Side-chain swaps in a nanobody against a TonB C-terminal domain

A lysine, set in a loop between a proline and a glycine, is the landmark of this site on the TonB C-terminal domain-containing protein of Psychrosphaera saromensis. A second loop and a helix lie nearby. The binder is a nanobody of 123 residues.

Target sequence: MRIEPRYPEGIKGINGYVKAECTINESGKVDKITVLESVPKGVFDKEALRALKRWIYKPAELNGKAVKTKHEVQLDWSAG

Starting nanobody: QVQLQESGGGLVQAGGSLRLSCAASGQTSLLLTMGWFRQAPGKEREFVALIDVKTGRTYYADSVQGRFTISRDNAETTVYLQMNSLKPEDTAVYYCAAFARDVDDDNDVEYYWGQGTQVTVSS

The two are predicted to dock like this:
Amino acid sequence: MRIEPRYPEGIKGINGYVKAECTINESGKVDKITVLESVPKGVFDKEALRALKRWIYKPAELNGKAVKTKHEVQLDWSAG
Amino acid sequence: QVQLQESGGGLVQAGGSLRLSCAASGQTSLLLTMGWFRQAPGKEREFVALIDVKTGRTYYADSVQGRFTISRDNAETTVYLQMNSLKPEDTAVYYCAAFARDVDDDNDVEYYWGQGTQVTVSS
């Protein structure tokens, strides 16, 4: 399940993105997030973390056992 | 943490110019991006201009592109907004904003806002 990012409160009209590396634990939840890039720097980081922390994935398996994985994700904001 | 102080607002006739300043103090080594937002009565706060405090990359709202210029001082702690060719629709309270790295969490960012400075453009 993916939570849609939203504009931070009081911040409208900026285009930008956050690129992050997410570690997905054995239960399919986001365990760690590392921001790789944010544009403009710092503007969308808090909302990106809020949204990504609530994402739920199907756990990856190795030999029938759930394992941790890493995924690169990009979130975009477009003012239209 | 970080404190912001705006100055430079006032009353000006359409076509005129004003220069806003925003001085940052406190843990300024954590600053990532600074800039300006504005809020007219009865409207939501909207983006005006931002500057990446390290690289100097600038970002402008379409409505001010070509008329406003954001810049920074050599110490990277004060930002300026030069507002030229002012229009009545530029009338608003202008807020300095700063986006700073959290001391305890390298991924987290804190938002800081100034108290605001009134800009009034008369026709």

Numbering runs sequentially along each chain and follows no antibody scheme. Nothing here has been assayed, and every structure and effect on binding is a model's prediction.

At the start, the nanobody's CDR1 meets that lysine, K41, while CDR2 rests against the target's V39 and P40. CDR3 reaches along the target's helix from V43 to L49, and framework residues cover the target's loop from I11 to I14. Each mutant is made from the current lead and compared with it, beginning with the starting nanobody.

1. How is predicted binding affected by E110N? It isn't, really. The nanobody's E110, in CDR3, forms a salt bridge with K46 on the target's helix, whereas the shorter, uncharged asparagine only grazes that lysine. The ion pair seems dispensable, perhaps because water competes well for charges at a protein surface. The current lead stays.

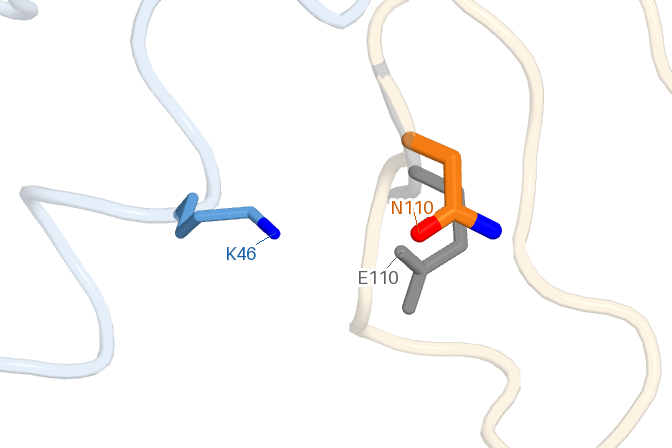
E110N beside the target's K46, with the old side chain gray, the new one orange and target residues blue. Here and below, any dashes link polar atoms that lie close in one sampled model; only those that persist from model to model count as bonds in the text.

2. Is the V109I mutant expected to keep, gain or lose binding? It is likely to keep it. Isoleucine at this CDR3 position lies against the target's G42 and D45, as valine does, and adds a backbone hydrogen bond to K46. The nanobody's D52 gains a salt bridge to the target's K41, but its E110 loses the one to K46, and its N107 lets go of the target's I33 and L49. These shifts may cancel, and the swap is not kept.

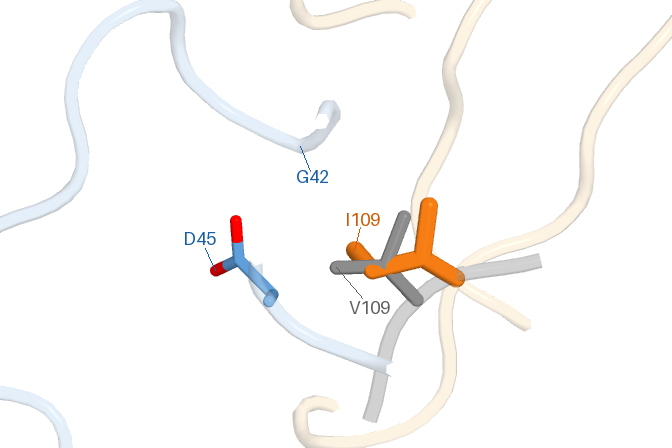
V109I with the target's G42 and D45.

3. Is L32M/F99I predicted to be deleterious to binding? No, the pair is about neutral. In CDR1, methionine keeps leucine's contact with the target's K41 and also reaches G42. In CDR3, isoleucine holds the target's G42 and V43 but lacks phenylalanine's contact with I11. The target's K46 trades its salt bridge from the nanobody's E110 to D108 and gains a backbone hydrogen bond from V109. These nonpolar replacements are tolerated together, but neither is carried forward.

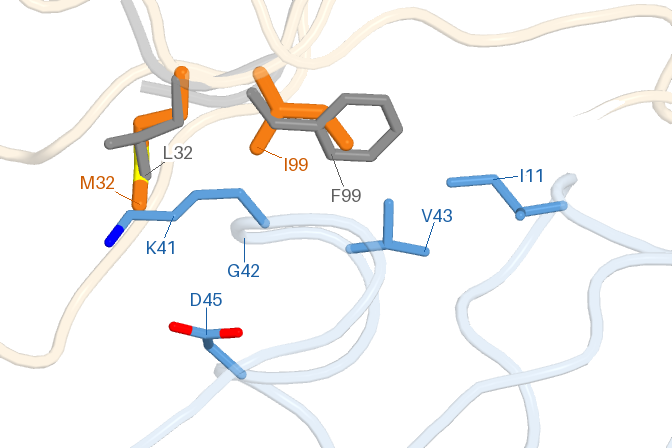
L32M/F99I among the target's I11, K41, G42, V43 and D45.

4. In the model, does L32R tighten or loosen the complex? It loosens it. Arginine lies against the target's K41 just as leucine does, so the contacts alone do not explain the loss. Plausibly, leucine suits the nonpolar stem of the lysine, while arginine brings a polar, positive group near a like charge. The current lead keeps L32.

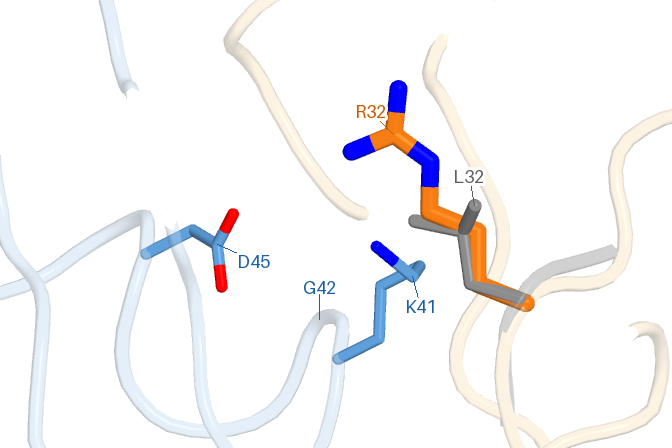
L32R near the target's K41, G42 and D45.

5. What does S29V/Y111W do to predicted binding? It improves it. Position 29, in CDR1, makes no lasting contact with the target as serine or valine. In CDR3, tryptophan keeps tyrosine's contacts with the target's P8 and I11, but gives up the contact with K46 and the hydrogen bond to the backbone of V43. The nanobody's D52 gains a salt bridge to the target's K41, although that bridge also appears in mutant 2 without a net benefit. The cause of the gain is unclear, and neither swap can take the credit alone. This mutant becomes the current lead.

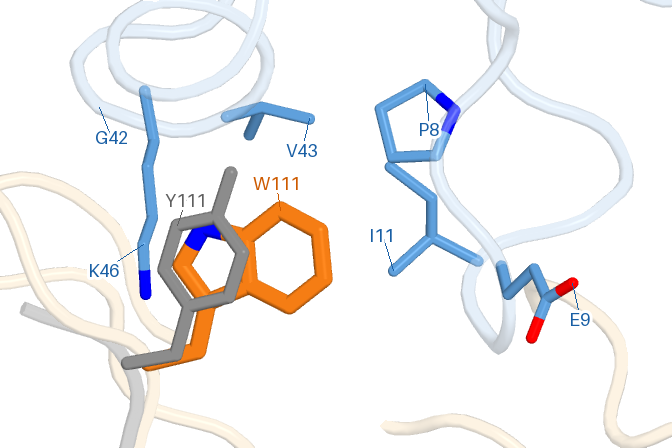
Y111W with the target's P8, E9, I11, G42, V43 and K46.

6. Should D52W/F99L be expected to keep, gain or lose binding? It is likely to lose a great deal, and the model cannot place the nanobody reliably. In the current lead, D52 of CDR2 pairs with the target's K41, and F99 covers the target's G42 and V43. Tryptophan removes the charge and adds bulk, while leucine replaces a flat ring with a smaller, branched group. Either could be responsible, and both are dropped.

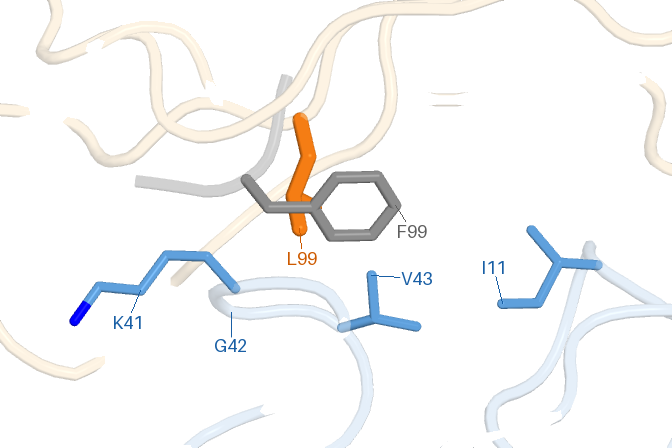
F99L with the target's I11, K41, G42 and V43.

7. Does the model find V103I deleterious to binding? No, it is neutral. This CDR3 position has no persistent contact with the target as valine or isoleucine, so the extra methylene presumably has nothing there to act on. The current lead is unchanged.

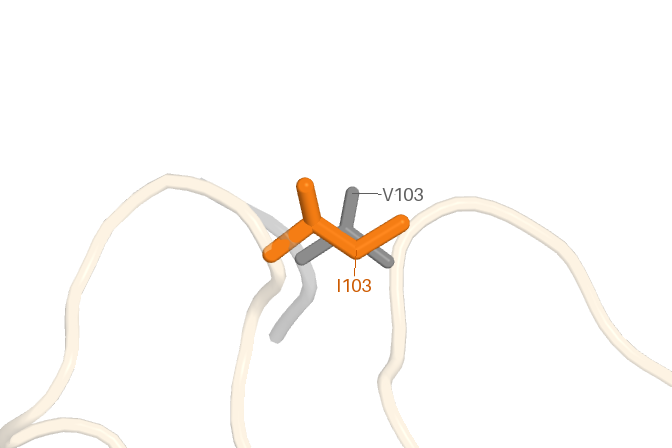
V103I, with no target residue close enough to be drawn.

8. Does T33K/F99W tighten or loosen the modelled complex? It loosens it greatly, leaving no trustworthy arrangement of the two proteins. The nanobody's T33, in CDR1, hydrogen-bonds to the backbone of the target's K41, and F99 sits over the neighbouring G42 and V43. A long, positive lysine could lose that bond and repel K41, and tryptophan could crowd the site. Their effects cannot be separated, and the current lead stays.

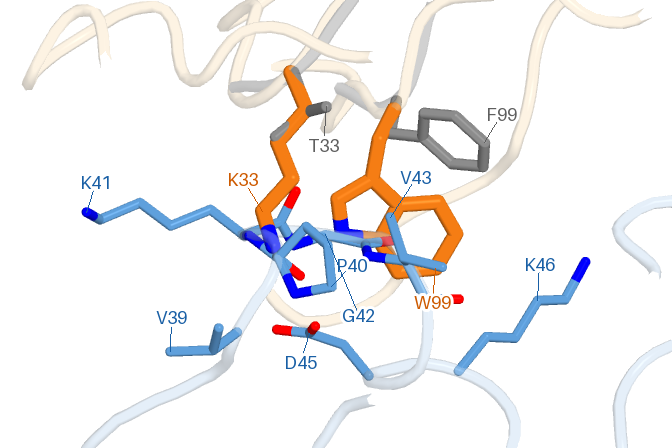
T33K/F99W laid onto the earlier design's pose, with the target's V39 to V43, D45 and K46.

9. How does predicted binding respond to L50E/T55I? Very negatively, and the model settles on no dependable complex. Both positions are in CDR2, where L50 rests on the target's P40 and T55 only brushes its K41. A carboxylate against a nonpolar proline ring would be costly to strip of water, which makes L50E the likelier cause, though it is not tested alone. Neither swap is kept.

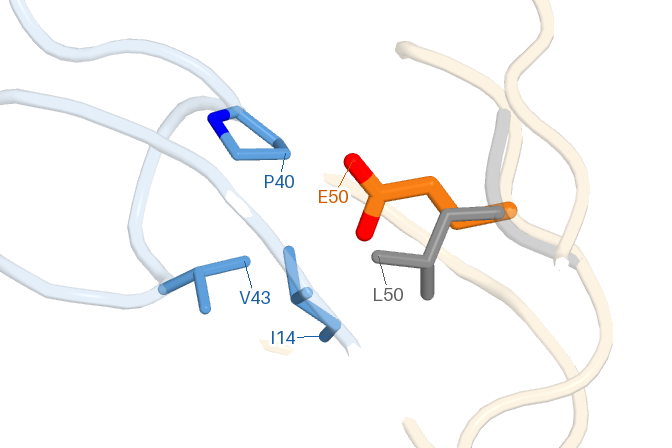
L50E laid onto the earlier design's pose, with the target's I14, P40 and V43.

10. Is the L32N mutant likely to keep, gain or lose binding in the model? It is likely to lose binding. Asparagine still touches the target's K41, but the nanobody's D52 loses its salt bridge to that lysine and its N107 leaves the target's L49. A new contact between the nanobody's E46 and the target's K12 does not make up for this. Since uncharged asparagine fares poorly as well as arginine, the shared problem may be the loss of a nonpolar side chain. L32 remains.

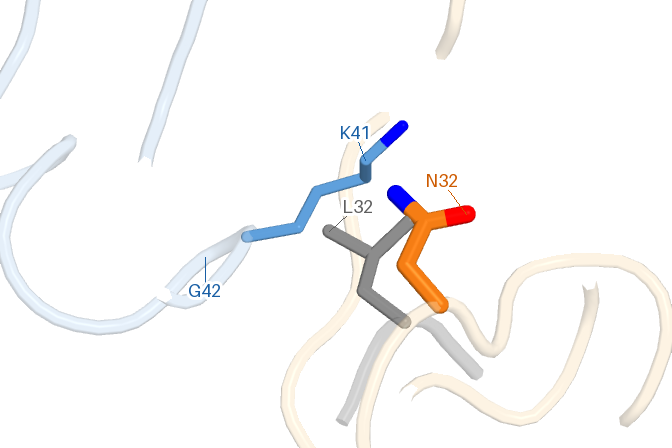
L32N beside the target's K41 and G42.

11. Is W111D expected to be deleterious to binding? No, it is advantageous. Tryptophan lies against the target's P8 and I11, while aspartate makes no sustained contact with the target at all. Next door, the nanobody's E110 now rests against the target's K46 as well as pairing with its charge. The contacts explain little of the gain, though a small acidic residue may let CDR3 settle better near that lysine. An aromatic ring at 111 appears unnecessary, and this mutant becomes the current lead.

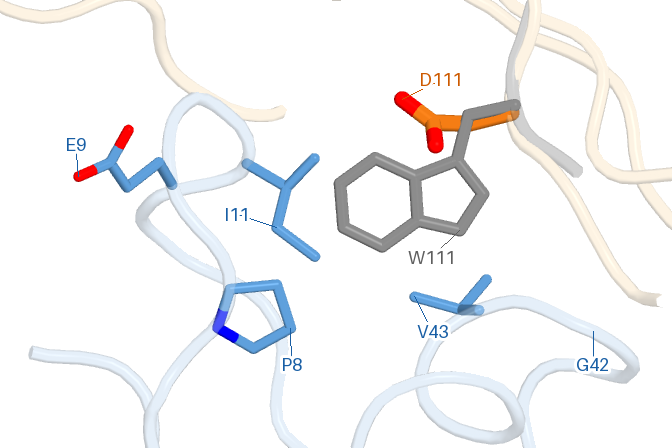
W111D with the target's P8, E9, I11, G42 and V43.

12. Is the computed complex tighter or looser with E110Y? It is looser. Glutamate both touches the target's K46 and forms a salt bridge with it, whereas tyrosine keeps no regular contact with the target. The nanobody's D111 takes over the salt bridge, yet the mutant still falls behind. Because asparagine is tolerated in mutant 1, lost charge is an unlikely explanation by itself, and the bulky ring may simply fit poorly. The current lead keeps E110.

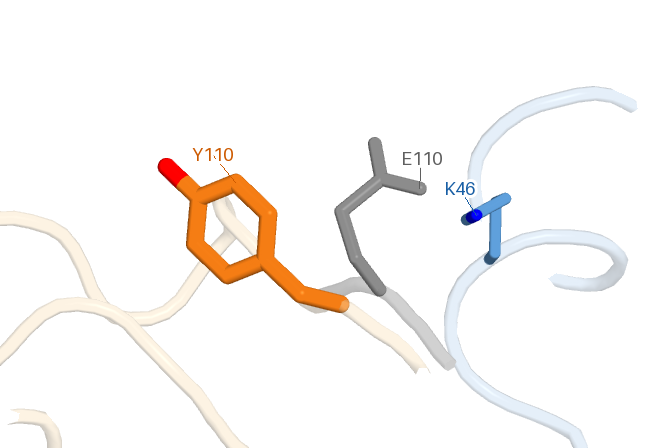
E110Y and the target's K46.

13. How is predicted binding affected by N107L? Hardly at all. This CDR3 asparagine hydrogen-bonds to the backbone of the target's I33, in a strand, and touches L49 on the helix. Leucine keeps only the L49 contact. Either the hydrogen bond is worth little or a better nonpolar match offsets its loss. The swap is not carried forward.

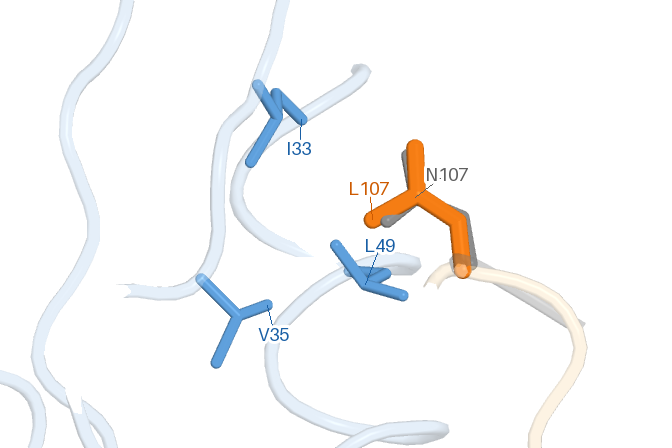
N107L with the target's I33, V35 and L49.

14. With D111 now in place, is E110N expected to keep, gain or lose binding? It is likely to keep it. Asparagine replaces glutamate's salt bridge with a hydrogen bond to the target's K46. Together with mutants 1 and 12, this suggests that position 110 suits a modestly sized polar side chain, charged or not. The current lead stands.

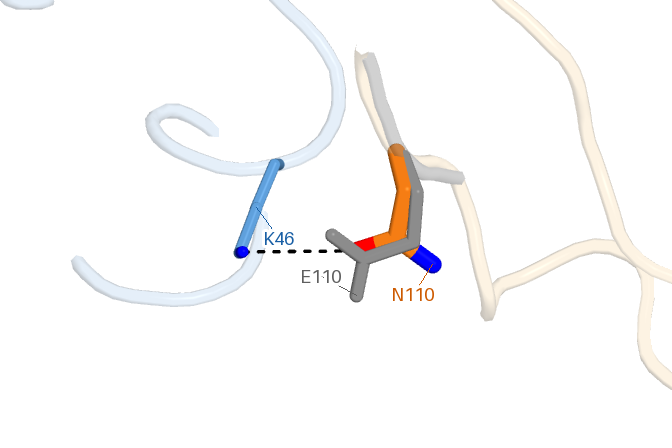
E110N next to the target's K46.

15. Is Y59V/F99L deleterious to modelled binding? Yes, severely, and no credible docked structure emerges. The nanobody's Y59, in CDR2, covers the target's V39 and P40, and F99 covers its G42 and V43. The pair thus removes a ring from each side of the target's K41, and valine is probably too short to stand in for tyrosine. F99L also features in mutant 6, which makes it suspect, but it never appears alone and isoleucine is tolerated there in mutant 3. Both swaps are dropped.

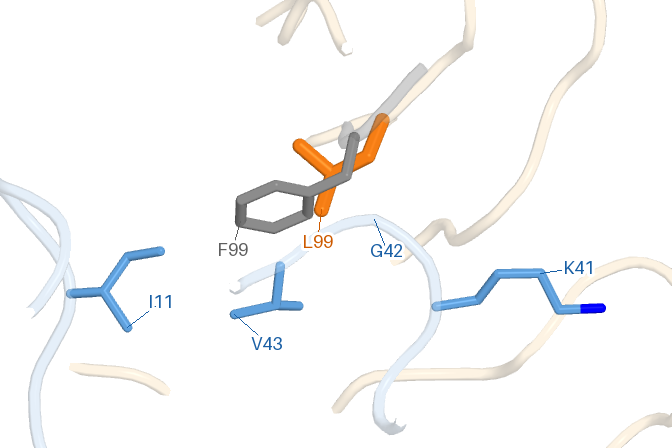
F99L near the target's I11, K41, G42 and V43.

16. In the model, does V109I tighten or loosen the current lead's complex? Neither, as in mutant 2. Both side chains rest against the target's G42 and D45, and the larger one finds no new partner. The position seems to accept either branched, nonpolar residue, and valine stays.

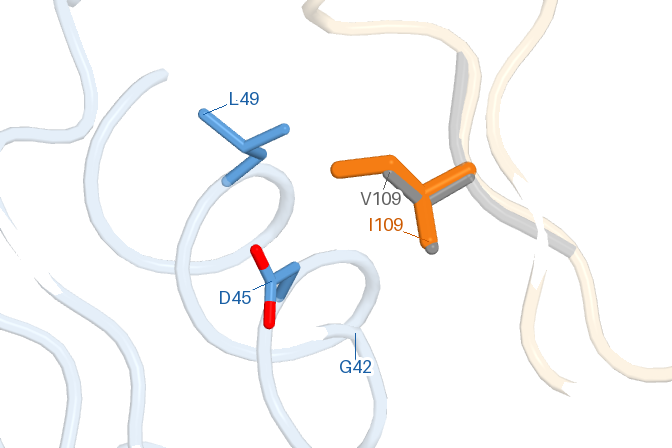
V109I with the target's G42, D45 and L49.

17. What effect does T55S have on predicted binding? Essentially none. In the current lead this CDR2 threonine has no consistent contact with the target, and serine has none either. Removing a methyl group at the margin of the site seems to cost nothing, and the current lead is retained.

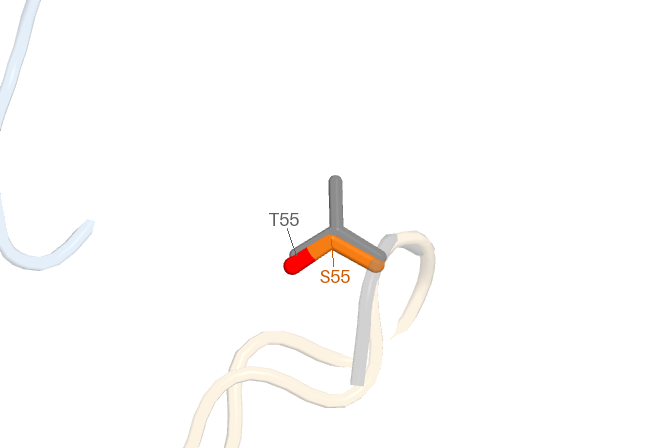
T55S, with no target residue near enough to be drawn.

The best design overall is mutant 11, which differs from the start by S29V/Y111D. Its predicted binding is far better than the starting nanobody's, and its interface is modelled with confidence, even though neither changed residue makes a lasting contact with the target.

Final nanobody: QVQLQESGGGLVQAGGSLRLSCAASGQTVLLLTMGWFRQAPGKEREFVALIDVKTGRTYYADSVQGRFTISRDNAETTVYLQMNSLKPEDTAVYYCAAFARDVDDDNDVEDYWGQGTQVTVSS

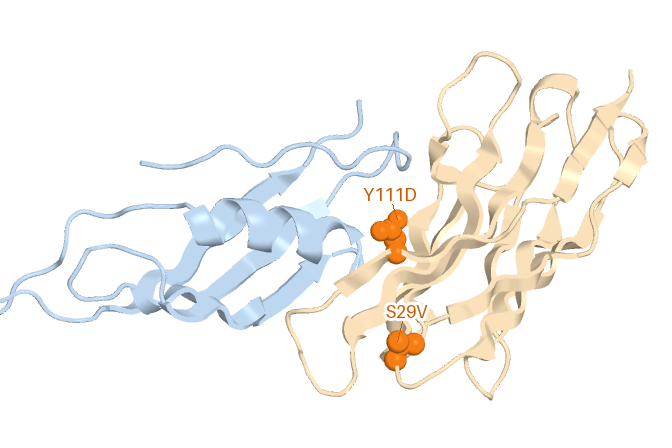
The whole final complex, with the target pale blue, the nanobody pale orange and the side chains that differ from the start as orange spheres.

The predictions favor a largely nonpolar grip on the target's V39 to V43. The nanobody's L32 lies along K41, T33 hydrogen-bonds to that lysine's backbone, L50 and Y59 cover P40, and F99 covers G42 and V43. Position 32 does best with a nonpolar chain such as leucine, and arginine and asparagine are disfavored. The largest predicted losses all come from paired swaps around this stretch, so it is prudent to keep T33, L50, D52, Y59 and F99, although no one of them is shown to be essential.

The nanobody's framework holds the target's other loop. F37 and W113 meet the target's I11, F37 and F47 meet its I14, and F47 makes a backbone hydrogen bond with its K12, while the nanobody's E44 and R45 touch K12 and G10 respectively. These positions are never varied, so their importance is inferred from the structure alone.

Along the target's helix the predictions are more permissive. The nanobody can carry asparagine or leucine at 107, valine or isoleucine at 109, and glutamate or asparagine at 110, facing the target's K46. They disfavor tyrosine at 110, and at 111 they prefer a small, acidic aspartate to a large aromatic ring.